Substitutions in a minibinder against a Bacteroidota lipocalin family protein

The target was a lipocalin family protein from Bacteroidota.

Target sequence: MKNIACCLFFCFLISCANPYDATLLLGKWKTDSWIENDSGKKFNNKMDFNFSDAEHYEIDYGSEKEKGKYWISNDFLHTIEEGKAEKKVKIISMSKDTFVFEMNRTGTLETVTLLKQ

Starting binder sequence: SHLSQQDMEELLKLLEEILEDLKKMKDKSKKMKEIQQKIKEIIEKIKQGADPEEIKEEIRELFQMMKDYENEKGGWFPSDVNEKAYKIKKILQQ

The predicted pose of the binder on its target:
């Protein structure tokens, strides 16, 4: 009886689990492409990430850097820069070598592809 | 794209909320102040009953200013601002 109850509880927790493994994010990621979805316009800017541990990130925009805390909830990557409001981006795909997300900038959807360094 | 009185009221509410969100940001640069001032001007025009087509054009100009700011800074606005901007674009596109 105890083993059956433990199995049911464990199955319930698994069904609520986040679909993305955040440990895949650890390390440095270089911007491969940054595209405005509707027009196909390509941006020449960079947004290089370093996920330095399970809680902290840095972004290098070239002209500026951003740092703070991150987490994954459902299919969103959330970031909160120190002393600022939360941002979130929709994870499109995430593997050991490729991270693709969609962000909303001023009402316009854009897709960023990052490659693991 | 036909803007009802209800649409204009919704635009006003969203613009006021964006203005308050931007005021909470720590960036006090000239460009941020220009964006906030543009929002205030649009809010006043709506309250004064300006032509909806003029309001659409003013909002397009505002959004270009905001996008230029994002591109220059290398980042983007907080999610609350961007979600409200998305709602505004949907209202203008109907």
């Amino acid at each position: 009886m105890k083993n059956i109850a433990c199995c049911l509880f464990f199955c319930f927790l698994i069904s609520c689990a986040n679909p993305y493994d955040a440990t895949l994010l650890l390390g440095k990621w270089k911007t491969d492409s940054w595209i405005e979805n509707d027009s196909g316009k390509k941006f020449n800017n960079k947004m290089d990430f370093n996920f330095s541990d399970a809680e902290h990130y840095e972004i290098d925009y070239g002209s500026e850097k951003e740092k703070g805390k991150y987490w994954i909830s459902n299919d969103f990557l959330h970031t909160i820069e120190e002393g600022k409001a939360e941002k979130k981006v929709k994870i499109i795909s995430m593997s050991k070598d490729t991270f693709v997300f969609e962000m909303n900038r001023t009402g316009t959807l854009e897709t960023v592809t990052l490659l693991k360094q | 794209s036909h803007l009802s009185q209800q649409d204009m009221e919704e635009l006003l509410k969203l613009l006021e909320e964006i203005l308050e969100d931007l005021k909470k940001m720590k960036d006090k640069s000239k460009k941020m102040k220009e964006i906030q001032q543009k929002i205030k001007e649009i809010i006043e025009k709506i309250k004064q009953g300006a032509d909806p087509e003029e309001i659409k054009e003013e909002i397009r100009e505002l959004f270009q200013m905001m996008k230029d700011y994002e591109n220059e800074k290398g980042g983007w606005f907080p999610s609350d601002v961007n979600e409200k901007a998305y709602k505004i674009k949907k209202i203008l596109q109907q």

All structures and binding effects described here were predicted by computation, not measured.

1. The first design put histidine in place of the binder's Tyr86, which had rested against target Gly107. Predicted binding went down. Histidine kept that contact and added a hydrogen bond to the glycine backbone, but its smaller, more polar ring may have covered the surface less well.

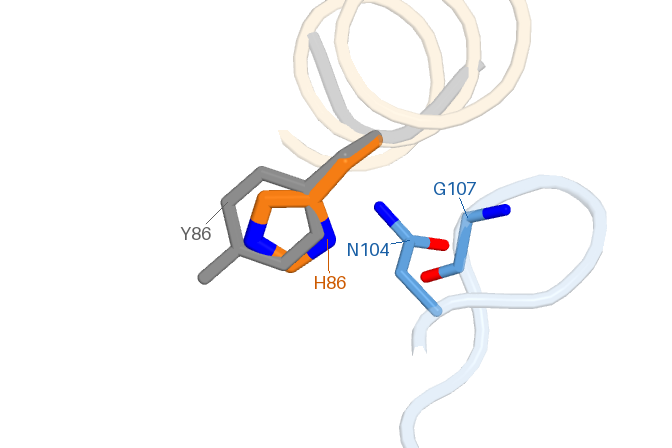
Histidine in place of binder Tyr86 near target Asn104 and Gly107, with the old side chain gray, the new one orange and target residues blue. In every panel, a dashed line is a polar contact in that particular model; the description keeps to bonds found in a majority of the models.

2. Glutamate in place of Trp76 came with threonine in place of Ser79. The tryptophan had packed against target Met47, Lys87, Val89, Met103 and Arg105, while the serine had hydrogen-bonded to the backbone of target Glu86 and Lys88. The pair left a weaker predicted binder. Thr79 gained packing on target Lys88. Glu76 formed a salt bridge with target Lys87 but lay near target Glu66, where repulsion may have offset the gains.

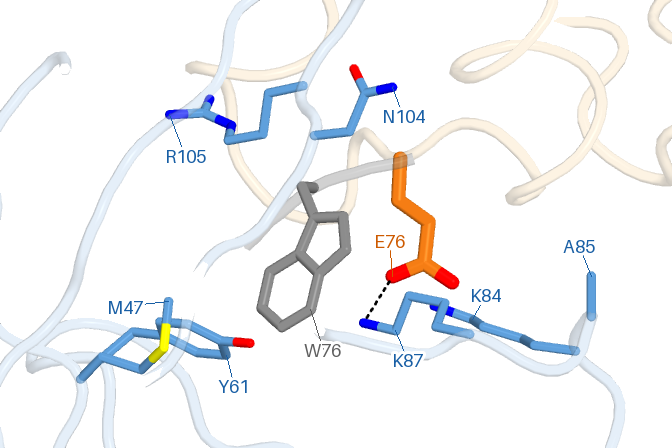
Glutamate in place of binder Trp76, with target Met47, Lys87 and Arg105.

3. This design tested leucine in place of Phe77, which grazed target Lys87 and Thr106, and isoleucine in place of Tyr86, which lay on target Gly107. It was predicted to bind more loosely than the parent sequence. Leu77 remained peripheral, and Ile86 packed on target Asn104 and Gly107. The contacts did not explain the decline.

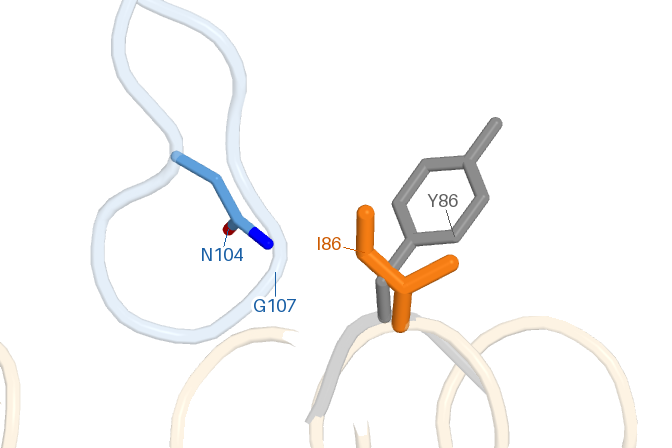
Isoleucine in place of binder Tyr86, with target Asn104 and Gly107.

4. Aspartate went in place of Glu70, and tyrosine in place of Asn82. Glu70 had packed on target Arg105 and hydrogen-bonded to Thr106; Asn82 had hydrogen-bonded to the target backbone at Asn104 and Thr106. Computed binding fell sharply, and no reliable bound arrangement emerged. Shortening one polar side chain while enlarging the other may have disrupted the fit, though their effects could not be separated.

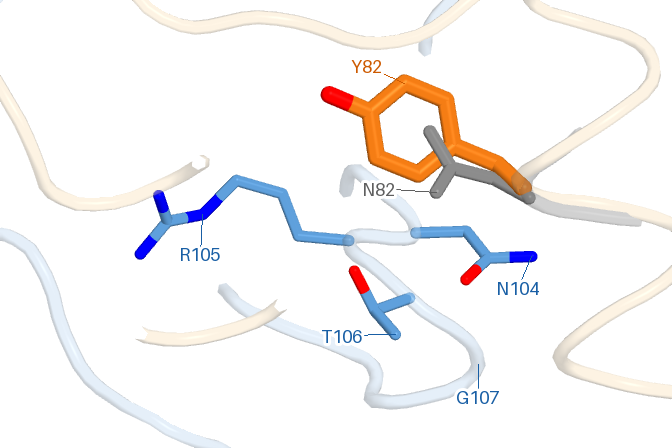
Tyrosine in place of binder Asn82, overlaid on the parent's pose beside target Asn104, Arg105 and Thr106.

5. Leucine in place of Phe63 changed a helix 3 residue that leaned on target Thr106. The substitution left an about equally good binder in the model. Leucine made the same contact, suggesting that an aliphatic side chain could serve here. The parent sequence kept phenylalanine.

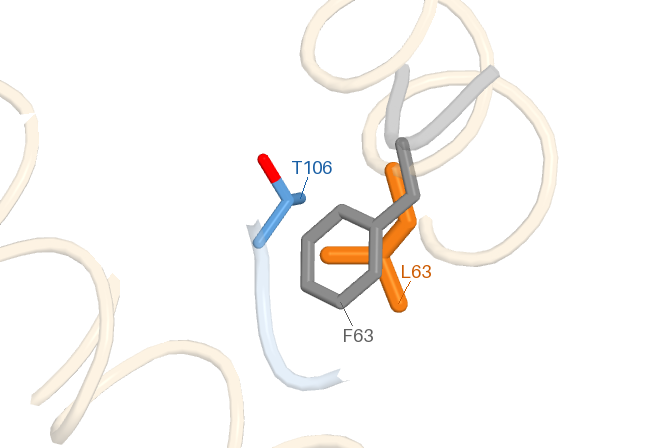
Leucine in place of binder Phe63, with target Thr106.

6. Next came histidine in place of Asn71, which had hydrogen-bonded to target Asn45 and Arg105. The modelled binding was looser than that of the parent sequence. Histidine only brushed those residues, and binder Lys67 lost its salt bridge to target Glu110. The ring apparently gave up hydrogen bonds without supplying useful packing.

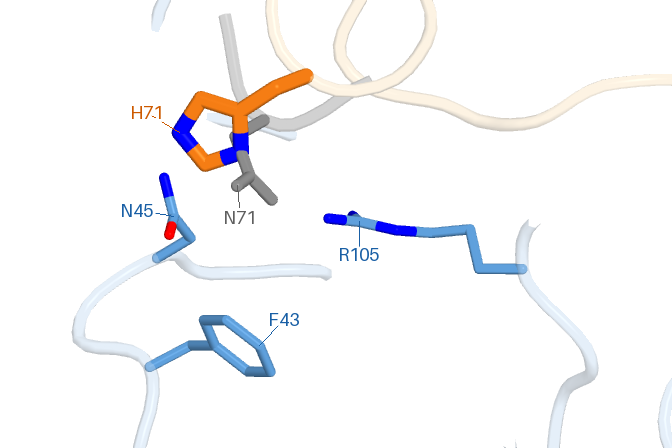
Histidine in place of binder Asn71, with target Phe43, Asn45 and Arg105.

7. Glutamate in place of Gly75 added a side chain to a binder loop position that had scarcely reached target Tyr61 and Arg105. Predicted binding dropped. Glu75 formed salt bridges with target Lys84 and Lys87 but also approached target Glu66 and Glu81. Repulsion, or the loss of glycine's backbone freedom, may have outweighed the attraction.

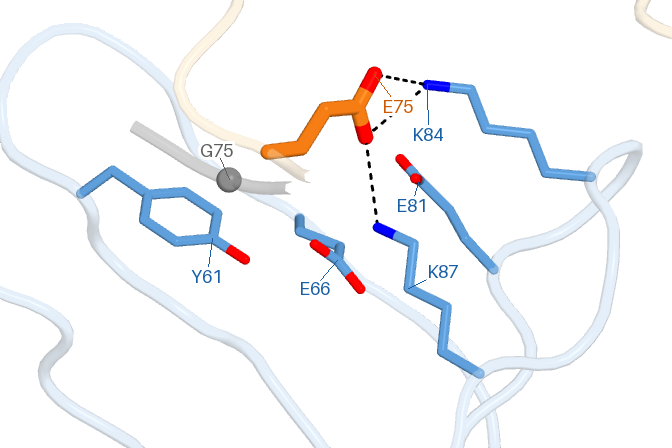
Glutamate in place of binder Gly75, among target Glu66, Glu81, Lys84 and Lys87.

8. Glutamine was tried in place of the binder's Ala85, whose methyl group sat against target Thr106. This left a much weaker predicted binder. Glutamine still touched the threonine, but binder Phe63 and Met66 lost their packing on it and Glu70 lost its hydrogen bond. The longer side chain probably crowded this spot.

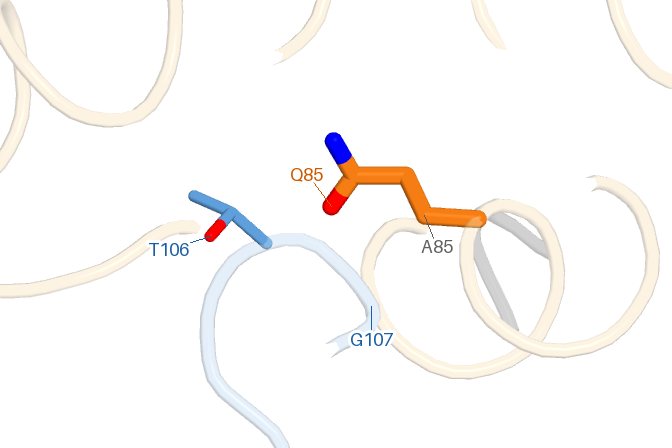
Glutamine in place of binder Ala85, with target Thr106 and Gly107.

9. This design put phenylalanine in place of Asn71, the helix 3 residue hydrogen-bonded to target Asn45 and Arg105. It was predicted to bind more tightly than the parent sequence. Phe71 packed against target Trp34, Phe43, Asn45 and Arg105. Its nonpolar ring likely suited this partly aromatic patch better than the polar asparagine or histidine. The design became the parent sequence.

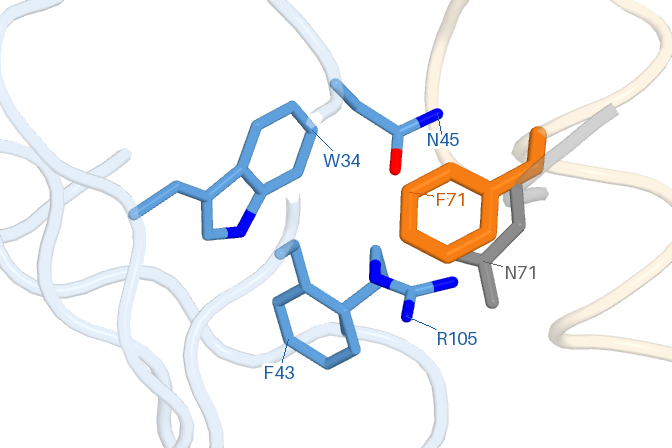
Phenylalanine in place of binder Asn71, with target Trp34, Phe43, Asn45 and Arg105.

10. Tyrosine in place of Glu70 accompanied phenylalanine in place of Trp76. Glu70 had formed a salt bridge with target Arg105 and a hydrogen bond with Thr106, while Trp76 had covered the target patch around Met47 and Met103. Computed binding went down steeply, with no dependable docking position. Losing the glutamate's polar contacts was a plausible cause, but neither substitution was tested alone.

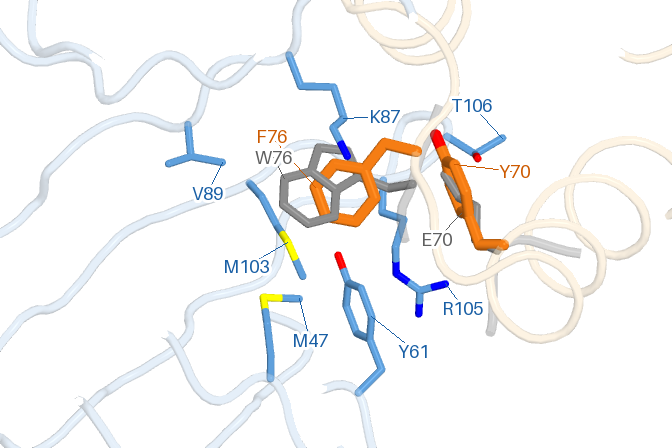
Tyrosine in place of binder Glu70 and phenylalanine in place of Trp76, with target Met47, Met103, Arg105 and Thr106.

11. Aspartate in place of Asn82 put a charge on a residue hydrogen-bonded to the target backbone at Asn104 and Thr106. The result was an about equally good predicted binder. Asp82 gained a salt bridge with target Lys87, while binder Glu70 lost its hydrogen bond to target Thr106 and Trp76 changed partners. Gains and losses seemingly balanced, and asparagine stayed.

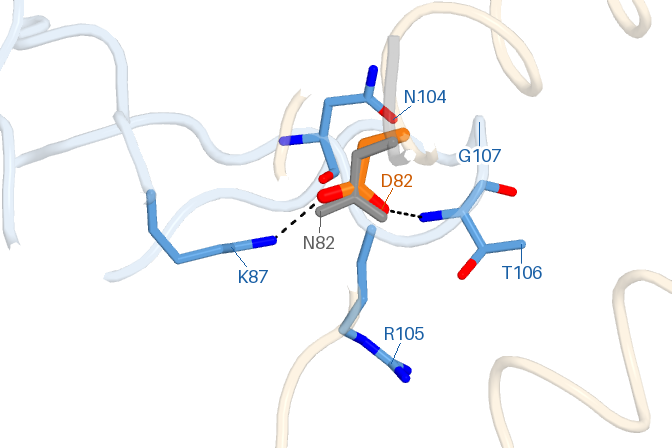
Aspartate in place of binder Asn82, with target Lys87, Asn104 and Thr106.

12. Proline in place of Trp76 was combined with threonine in place of Ser79. The tryptophan had packed broadly around target Met103 and bonded through its backbone to Lys87; the serine had paired with the backbone of target Glu86. Predicted binding was far tighter than for the parent sequence. Pro76 kept the backbone bond and the Met103 contact, while Thr79 added packing and a hydrogen bond at target Lys88. Proline may have stiffened the binder's loop as threonine secured the adjoining helix, although neither could be credited alone. Both were carried forward.

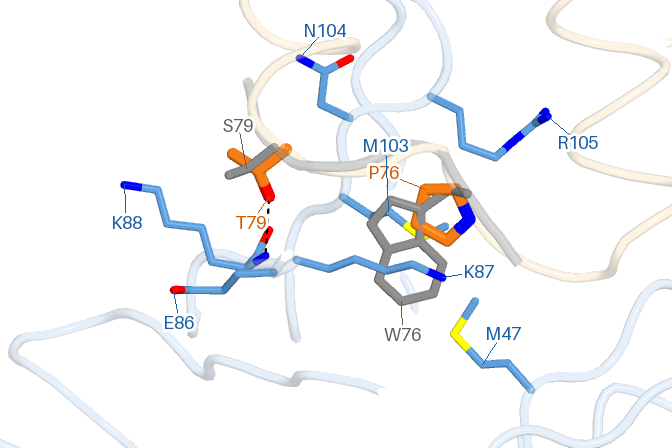
Proline in place of binder Trp76 and threonine in place of Ser79, with target Glu86, Lys87, Lys88 and Met103.

13. Arginine went in place of both Phe63, which packed on target Thr106, and Thr79, which held target Glu86 and Lys88. Modelled binding fell sharply. Arg63 hydrogen-bonded to the backbone of target Thr106. Arg79 formed a salt bridge with target Glu86 but sat near the positive Lys88. Binder Glu70 lost its salt bridge and Pro76 its backbone bond, suggesting that the long, charged side chains unsettled the interface.

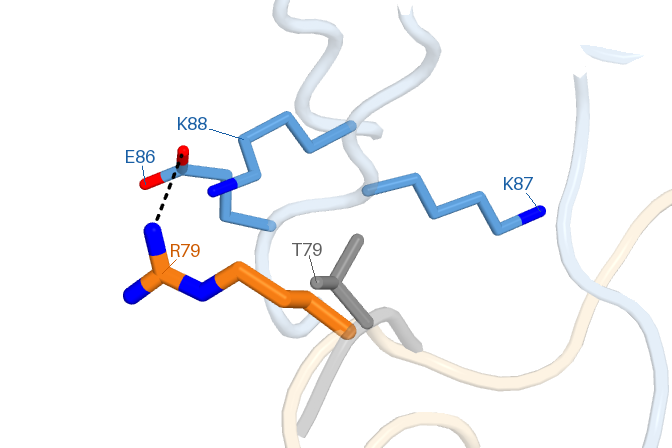
Arginine in place of binder Thr79, with target Glu86, Lys87 and Lys88.

14. Methionine in place of Glu70 removed the carboxylate that engaged target Arg105 and Thr106. It left a far weaker predicted binder. Methionine packed on target Trp34, Tyr61 and Arg105, but the salt bridge and hydrogen bonds were gone. Nonpolar contact apparently could not replace them.

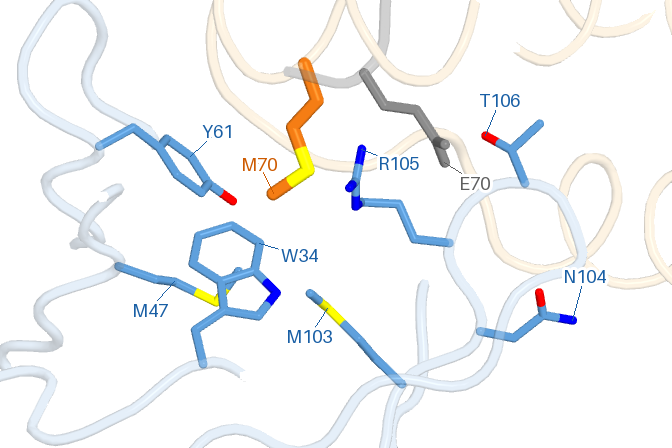
Methionine in place of binder Glu70, with target Trp34, Tyr61, Arg105 and Thr106.

15. This design carried aspartate in place of Glu70, the partner of target Arg105 and Thr106, and glutamate in place of Thr79, the partner of target Glu86 and Lys88. It was predicted to bind far more loosely than the parent sequence. Asp70 kept the salt bridge but lost the hydrogen bonds to target Thr106, perhaps for lack of reach. Glu79 merely skimmed target Lys88 and lost the backbone pairing. Either could have been responsible.

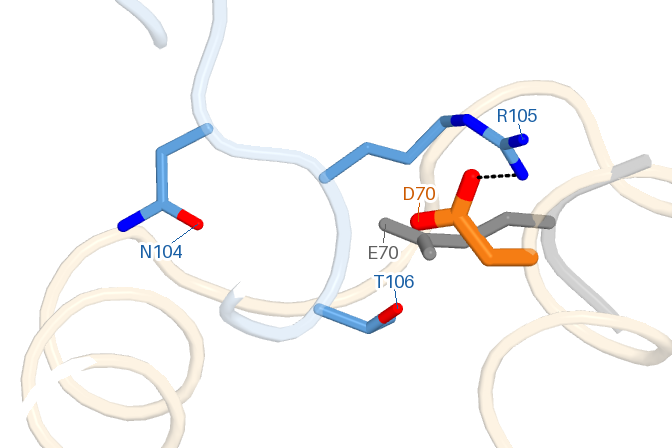
Aspartate in place of binder Glu70, with target Asn104, Arg105 and Thr106.

16. Asparagine in place of Phe63 and leucine in place of Ala85 changed binder residues that both packed on target Thr106. Computed binding dropped steeply. Asn63 hardly reached the threonine, and although Leu85 touched it, binder Glu70 no longer hydrogen-bonded to it. Crowding at position 85 would agree with the glutamine design, but lost packing at position 63 may also have mattered.

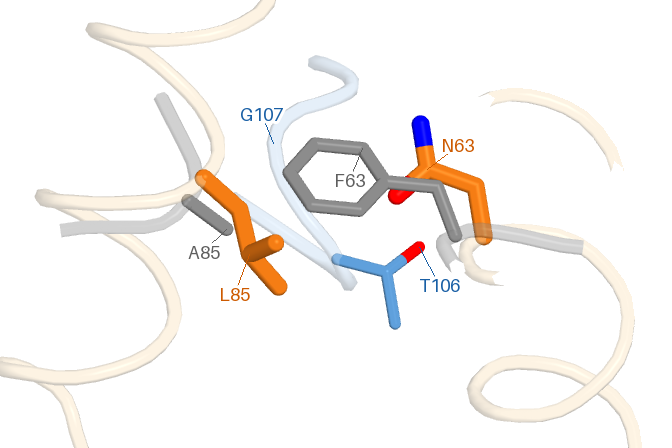
Leucine in place of binder Ala85 and asparagine in place of Phe63, with target Thr106 and Gly107.

17. Tyrosine was placed instead of Glu83, a helix 4 residue that by then only grazed target Lys88 and Asn104. This left a much weaker predicted binder. Tyr83 made little contact, and binder Tyr86 lost its packing on target Leu109. These small shifts did not account for so large a decline.

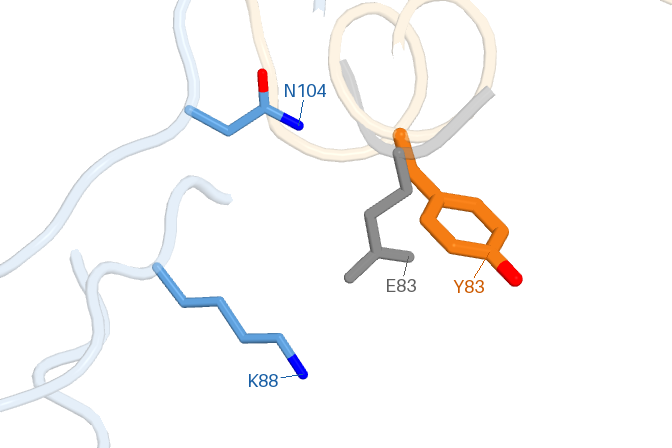
Tyrosine in place of binder Glu83, with target Lys88 and Asn104.

18. Histidine in place of Glu83 altered the same light contact with target Lys88 and Asn104. The design was predicted to bind more loosely than the parent sequence. Histidine only brushed target Asn104. Like tyrosine, it removed a negative charge near target Lys88, so a longer-range attraction may have been lost, though the contacts did not establish this.

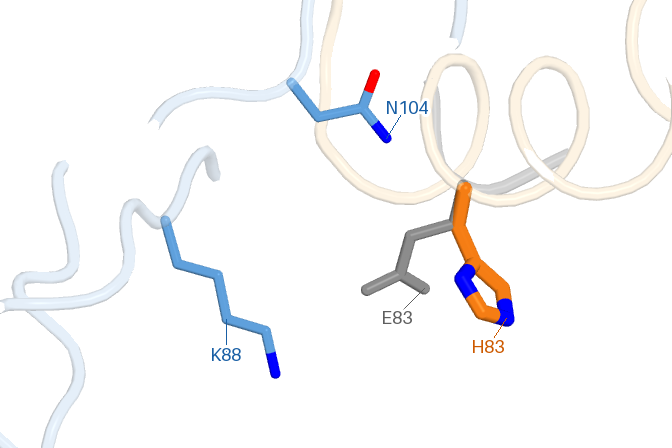
Histidine in place of binder Glu83, with target Lys88 and Asn104.

Design 12 was the best overall, carrying phenylalanine in place of Asn71, proline in place of Trp76 and threonine in place of Ser79. Its interface was confidently modelled, and its predicted binding was far stronger than that of the starting sequence.

Final binder sequence: SHLSQQDMEELLKLLEEILEDLKKMKDKSKKMKEIQQKIKEIIEKIKQGADPEEIKEEIRELFQMMKDYEFEKGGPFPTDVNEKAYKIKKILQQ

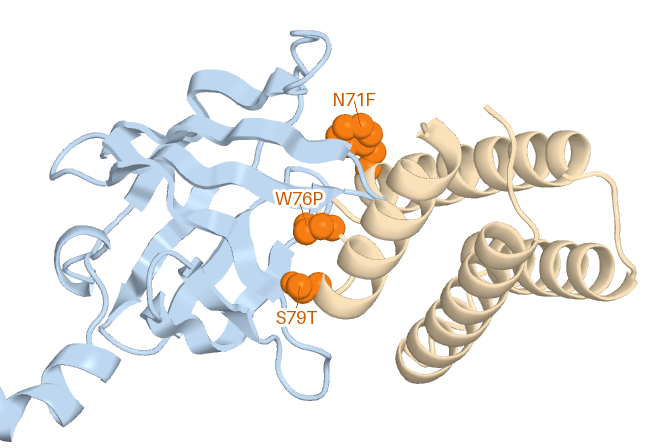
The whole final complex, with the target pale blue, the binder pale orange and the substituted side chains as orange spheres.

The predictions favored a binder fitted closely around target residues Asn104 to Gly107. On the binder, this meant glutamate at 70 for both charge and hydrogen bonding, asparagine or aspartate at 82, and a small alanine at 85. Phenylalanine or leucine served at 63, and tyrosine was preferred at 86. Phenylalanine at 71 suited the patch at target Trp34 and Phe43, while proline at 76 together with threonine at 79 suited the target's Glu86 to Lys88 stretch.

The predictions argued against enlarging binder Ala85, replacing Glu70, or putting rings in place of Glu83. Designs that added charge at binder positions 75, 76 or 79 also fared worse: on this mixed-charge surface, each new salt bridge from those positions came with a like charge nearby.